The target is the cysteine metabolism repressor from Bacillota.

Target sequence: MKLSTRGRYGLMAMYHLAENYGEGPLSVNYIAEAEDLSVAYLEQLFSRLKTRKLVKSIRGAQGGYVLARPPEEIAIGDVISALEGEMSFSCCSAEDEISCERGEACSAKSILDRIQAQVDSVLDSMTLADMRQ

Starting nanobody, numbered sequentially along the chain: QVQLQESGGGLVQPGGSLRLSCAASGRTSSNDARSWFRQAPGKEREFVAVALARRGRTFYADSVQGRFTVSRDDAKNTVYLQMNSLKPEDTAVYYCAIDTYPYEDKLYDYWGQGTQVTVSS

Predicted complex (target, then binder):
Amino acid sequence: MKLSTRGRYGLMAMYHLAENYGEGPLSVNYIAEAEDLSVAYLEQLFSRLKTRKLVKSIRGAQGGYVLARPPEEIAIGDVISALEGEMSFSCCSAEDEISCERGEACSAKSILDRIQAQVDSVLDSMTLADMRQ
Amino acid sequence: QVQLQESGGGLVQPGGSLRLSCAASGRTSSNDARSWFRQAPGKEREFVAVALARRGRTFYADSVQGRFTVSRDDAKNTVYLQMNSLKPEDTAVYYCAIDTYPYEDKLYDYWGQGTQVTVSS
């Protein structure tokens, strides 16, 4: 399992907001310069994060983005899911239609579902506050 | 390629209800996000609701929370928007969109042509 640049850059952007939490919004330009990223690209990432209620936009000359909640209330899994989709080990969730046809008959399904549950649990329990070490 | 067809728009009185449908044709993904957006005259397109595939999570814009319900039927390759307690402010063209999480710079791969919803007495 490997994060794409969307997931990594999203976590980097959210880290900046977490470090600045309570001190007002950060502009997209500031974060883009800090991480050497395109402003246009970062705006797209923030637009998606906003639809998932992870950030709020603040309009105006001193505007930018803030976290929607304290860093300890934002799961890492929610950030990754917003940008990469929900990752899956299950055959039924794979894009391979052949594995979907084997459904309940798949002998590996039980162990893959258990592995999926553990990954989901870890991603749900880790927060942006864990990045502030 | 995926083609999206919205339906269910129309004229309704304040306090009324409508149900929008968006049928997708073509290749499906079990890991996509299906969203509704709307655009009122003279305004920018705004997010309304999204339904995620796995785990069944949904998210709503503040302006529609508690009044609208998004759902999906993956067997029919269709996403729905149940709109209750409609207000004149909900008047807009409603678009559905699918995000398959491409590597490109865009967030949504596919858009429908839109369906008009008018809330007026």

All structures and outcomes here are computed predictions about the interface, not measurements.

What does L52R do to the starting design? It is predicted to diminish binding sharply. The binder's Leu52, in CDR2, rests against target Glu86, so arginine might seem a natural partner, yet the variant finds no reliable pose. The target's own Arg52 is also nearby, and repulsion between the two is a plausible cause.

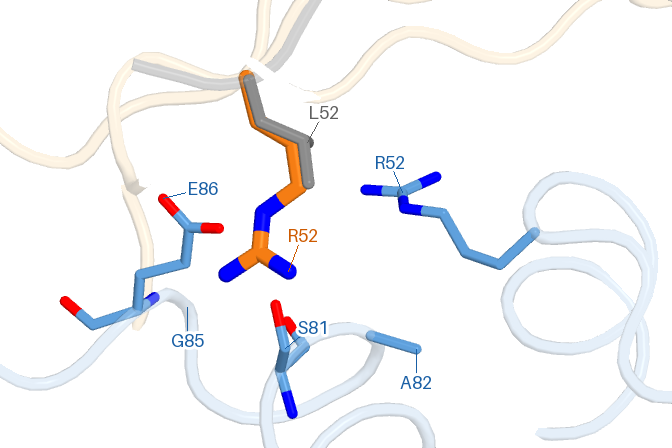
L52R is overlaid on the earlier pose, with the old side chain gray, the new one orange, and target residues, including Arg52 and Glu86, blue. Each close-up shows one of several predicted models, with close polar atoms joined by dashes; the text counts only contacts that most of the models share.

What about Y101G, in CDR3? Predicted binding falls steeply. The binder's Tyr101 lies against target Leu83, Glu84 and Gly85, where a helix ends. Glycine has no side chain to cover that patch and may also loosen the loop, which could explain why no convincing complex forms.

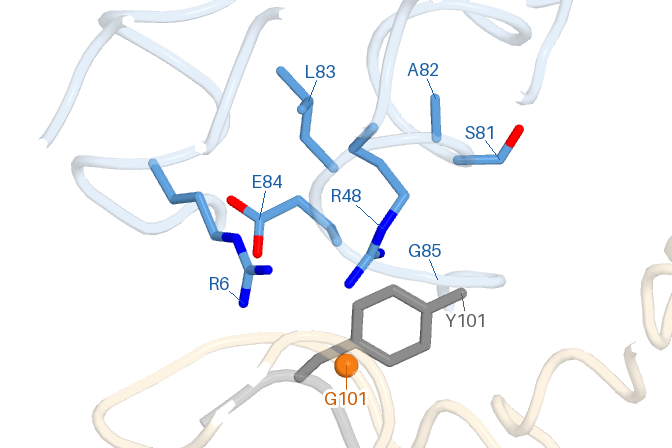
Y101G is shown beside target Leu83, Glu84 and Gly85.

How does L52D+R54H+L107D fare? The trio is predicted to diminish binding greatly, leaving the pose uncertain. Besides replacing Leu52, it removes CDR2's Arg54, which forms a salt bridge with target Asp120, and puts a charge in place of CDR3's Leu107, which nestles against target Gln44, Ser47 and Arg48. With three simultaneous changes, none can be singled out.

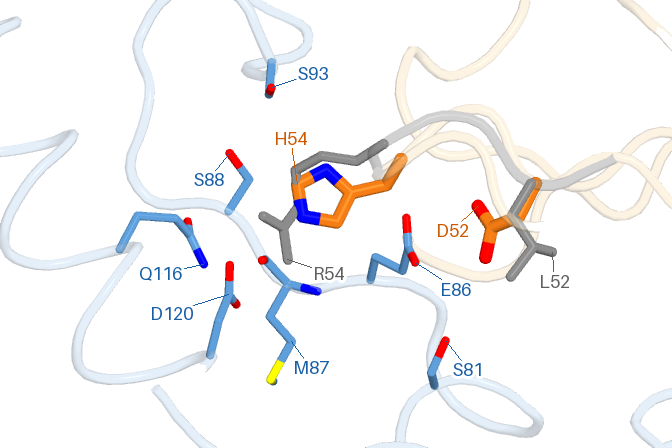
R54H and L52D are overlaid on the earlier pose, near target Glu86, Gln116 and Asp120.

What happens when R57Q takes a charge out of CDR2? Modelled binding diminishes. The binder's Arg57 forms salt bridges with target Asp78 and Glu86, whereas the shorter, neutral glutamine makes no lasting contact. Binder Leu52 and Arg54 lose contacts around target Glu86 too, suggesting that Arg57 helps hold the loop in place.

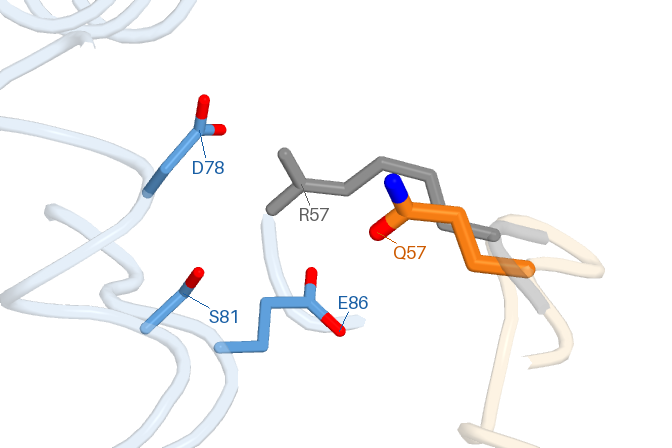
R57Q is shown with target Asp78, Ser81 and Glu86.

And L52D by itself? It is predicted to boost binding, and this variant becomes the running best. Where leucine touched target Glu86, aspartate forms a salt bridge with target Arg52. A preference for negative charge here would also fit the failure of L52R. CDR3 adjusts as well, with binder Lys106 replacing Pro102 as a backbone hydrogen-bond partner of target Arg6. The earlier triple therefore probably suffered from R54H, L107D or their combination.

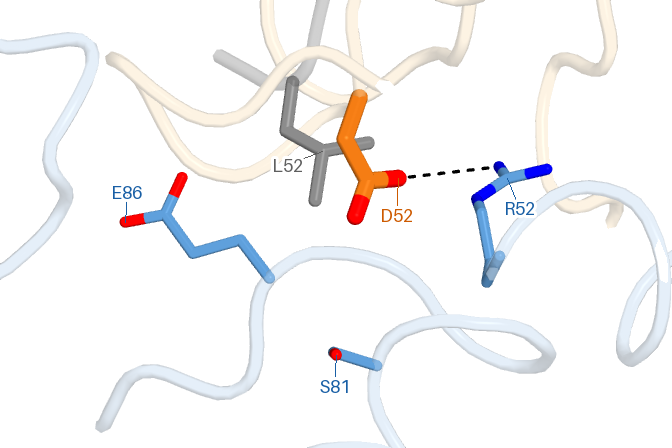
L52D is shown with target Arg52, Ser81 and Glu86.

With Asp52 in place, what does Y101K bring? A large drop in predicted binding, and no dependable pose. The binder's Tyr101 now hydrogen-bonds to target Arg52 while still covering Leu83 through Gly85. Lysine could in principle pair with target Glu84, but a flexible, charged chain seems a poor replacement for a broad ring.

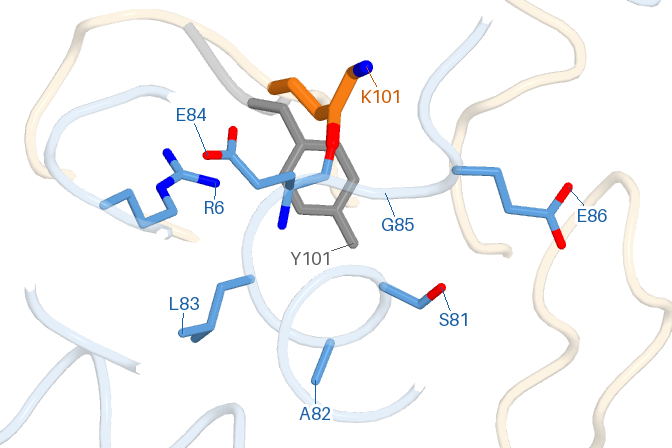
Y101K is shown near target Arg6, Leu83, Glu84 and Gly85.

Does the hydroxyl removed by Y103F matter? Apparently so, since the substitution is predicted to diminish binding. Tyr103 in CDR3 only grazes target Ser4, and phenylalanine has no stable partner. Binder Lys106 loses its backbone hydrogen bond to target Arg6, so the effect may be indirect; the residue's own contacts explain little.

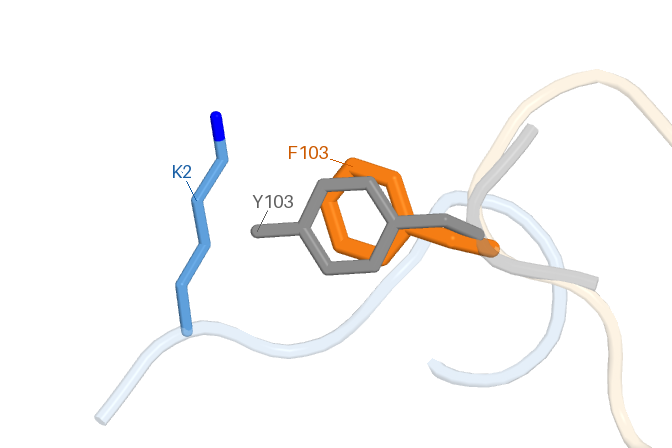
Y103F is shown with target Lys2.

What comes of F59D, in CDR2? Computed binding is greatly diminished. The binder's Phe59 leans on target Arg52, and although aspartate could offer that arginine another opposite charge, the variant does not settle into a clear pose. The likely lesson is that this position supplies a flat packing surface that a small acid cannot.

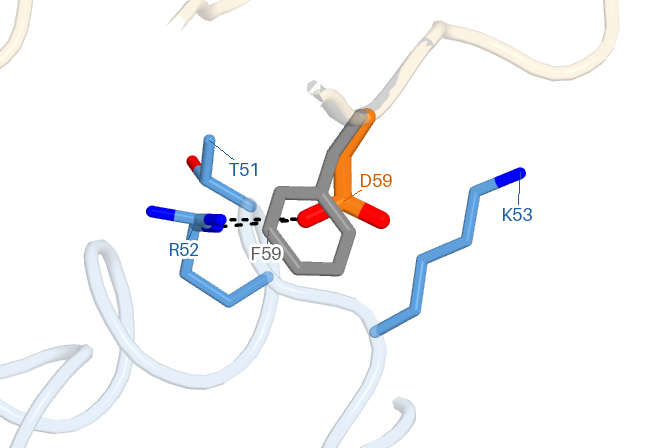
F59D is shown beside target Thr51, Arg52 and Lys53.

What if F59Y+Y101F adds one hydroxyl and removes another? Predicted binding is essentially unchanged, so the L52D variant remains the running best. Binder Tyr59 still lies against target Arg52. Phe101 gives up the hydrogen bond to that arginine but still covers target Leu83 through Gly85, and also reaches Arg48 and Arg6. At both positions the ring appears to matter more than the hydroxyl, though opposing effects could be cancelling.

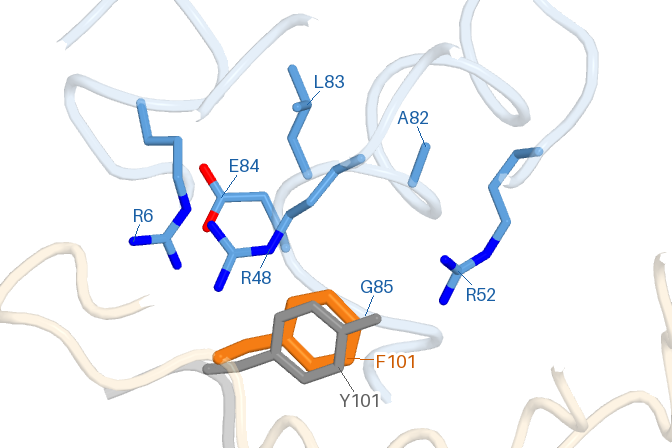
Y101F is shown among target Arg6, Arg48, Arg52 and Leu83 through Gly85.

How does CDR1 respond to S30I? The substitution is expected to diminish binding severely. Ser30 has no persistent contact in the running best, and isoleucine gains one with target Glu95. Elsewhere, however, binder Asp99 loses its salt bridge to target Arg6, and binder Leu107 parts from target Leu45. Those losses may outweigh a greasy contact with an acidic residue.

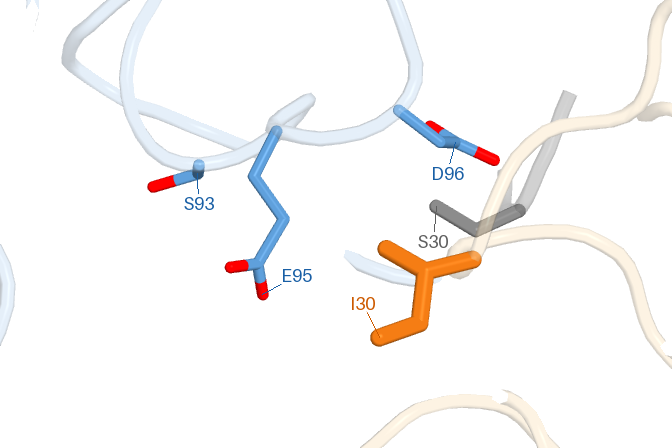
S30I is shown with target Ser93, Glu95 and Asp96.

What follows from rewriting a stretch of CDR3 with Y101G+P102K+Y103G? Predicted binding drops heavily, and no credible pose emerges. Binder Pro102 and Tyr103 only brush target Arg6 and Ser4, but Tyr101 makes substantial contact. Losing its ring was damaging before and may suffice here, while adding glycines and removing proline probably slackens the loop.

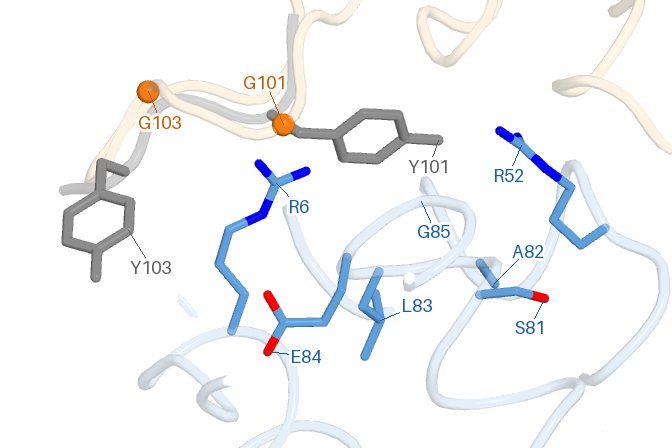
Y101G and Y103G are shown with target Arg6, Arg52 and Leu83 through Gly85.

What about N31Q+A53I+Y101S, with one substitution in each CDR? This too is predicted to diminish binding greatly, with no trustworthy complex. Beforehand, binder Asn31 hydrogen-bonds to the backbone of target Glu86, which binder Ala53 scarcely reaches. Serine at 101 fits the pattern of poor results without a ring, although the other two changes may contribute.

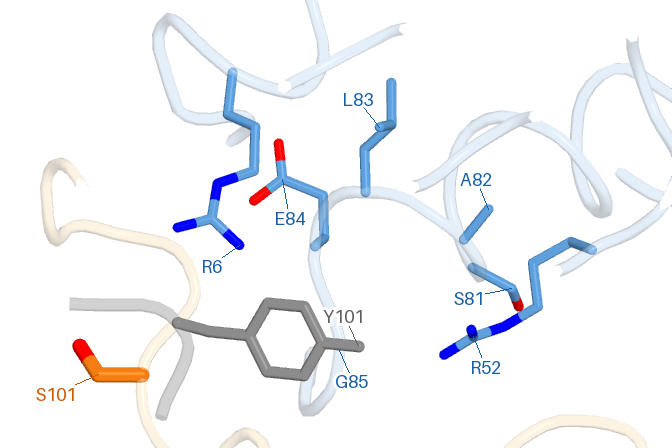
Y101S is shown near target Arg52, Leu83, Glu84 and Gly85.

Where does R54Y+K106D+L107F lead? To a predicted boost in binding, and all three substitutions join L52D in the running best. Binder Arg54 had no steady partner once Asp52 was present, whereas Tyr54 settles against target Ser81 and Glu86. Asp106 only skims target Arg6, without the backbone hydrogen bond that Lys106 made, though its charge may suit this basic neighbourhood. Phe107 meets the same target residues as leucine did (Arg6, Tyr41, Gln44, Leu45 and Arg48), perhaps filling the space more fully. The credit cannot be divided among them.

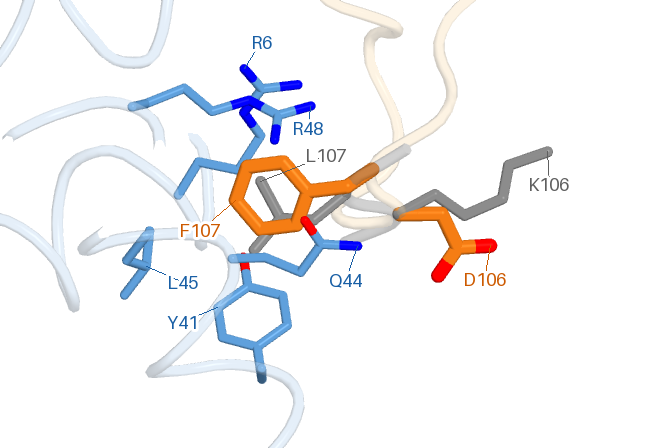
L107F and K106D are shown with target Arg6, Tyr41, Gln44, Leu45 and Arg48.

On this background, what is the effect of Y101F+P102K? The pair boosts modelled binding, and both are carried forward. Binder Phe101 keeps its ring on target Leu83 through Gly85, without the hydrogen bond to Arg52. Pro102 lightly touched target Arg6, while Lys102 just reaches the oppositely charged Glu95. Nearby, the backbone of binder Tyr103 gains a hydrogen bond to target Arg6, and binder Glu104 meets target Ser4, although binder Asp109 loses a salt bridge to target Arg48. The loop may be seated better, but neither substitution is tested alone.

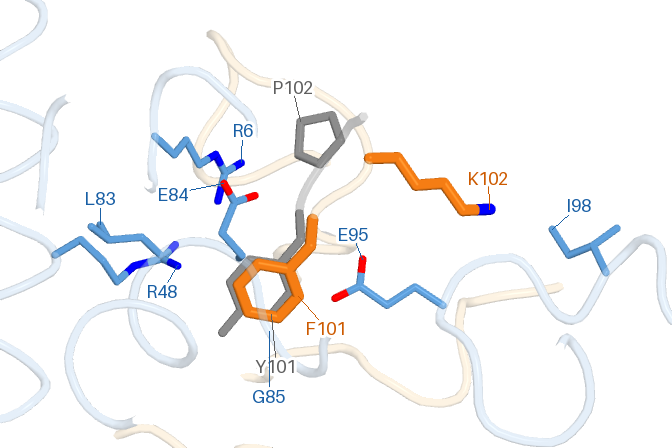
Y101F and P102K are shown with target Arg6, Leu83 through Gly85, and Glu95.

What does D52V+D105E+F107Y do? It is predicted to diminish binding sharply, and the running best stands. Binder Val52 still touches target Arg52 but cannot form the salt bridge. Glu105 stays marginal near target Tyr41, as aspartate was. Tyr107 keeps phenylalanine's neighbours but loses the backbone hydrogen bond to target Arg48, and binder Glu104 and Asp106 lose hydrogen bonds too. The missing salt bridge is a reasonable suspect, though the CDR3 changes may share the blame.

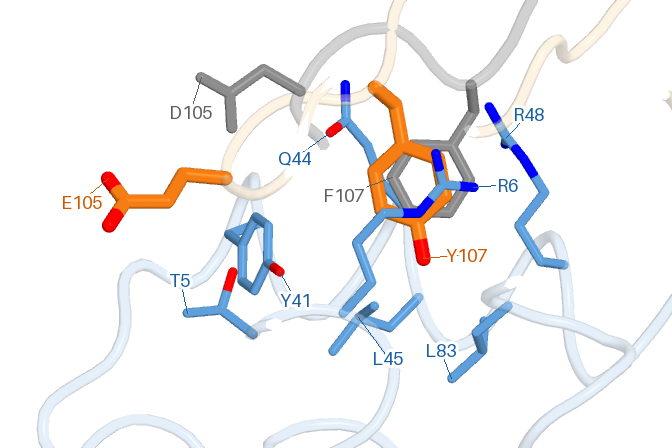
F107Y and D105E are shown with target Arg6, Tyr41, Gln44 and Arg48.

The best design overall is L52D+R54Y+Y101F+P102K+K106D+L107F, which has a confidently modelled interface and is predicted to bind far better than the start.

Final sequence: QVQLQESGGGLVQPGGSLRLSCAASGRTSSNDARSWFRQAPGKEREFVAVADAYRGRTFYADSVQGRFTVSRDDAKNTVYLQMNSLKPEDTAVYYCAIDTFKYEDDFYDYWGQGTQVTVSS

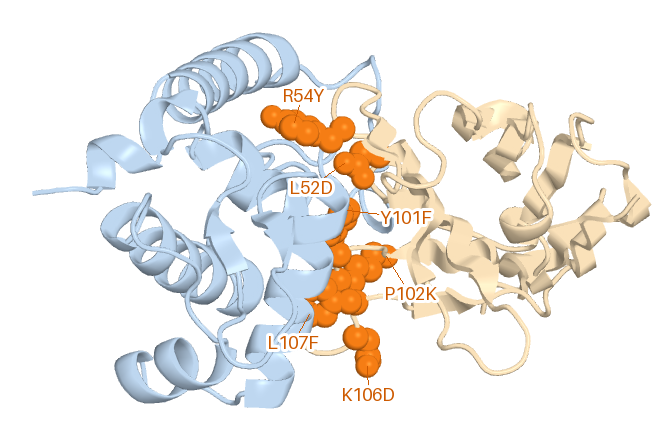
The final complex is shown with the target pale blue, the binder pale orange, and side chains that differ from the start as orange spheres.

So what does this target want from a binder? In CDR2, the predictions favor aspartate at 52 and an aromatic ring at 59, both engaging target Arg52, along with arginine at 57 to pair with target Asp78. In CDR3 they favor tyrosine or phenylalanine at 101, over target Leu83 through Gly85, and a hydrophobic side chain at 107, among target Tyr41, Leu45 and Arg48. Binder Tyr54, Lys102 and Asp106 are supported only as parts of combinations. The binder's Arg55, Asp62 and Asp99 supply further salt bridges, though none is varied.

The predictions argue against positive charge at binder position 52, neutralizing 57, giving up the ring at 59 or 101, putting isoleucine at 30, and removing the hydroxyl of Tyr103. An opposite charge nearby is not reason enough to trade away a well-seated ring, and even a residue that hardly meets the target may support the contacts of others.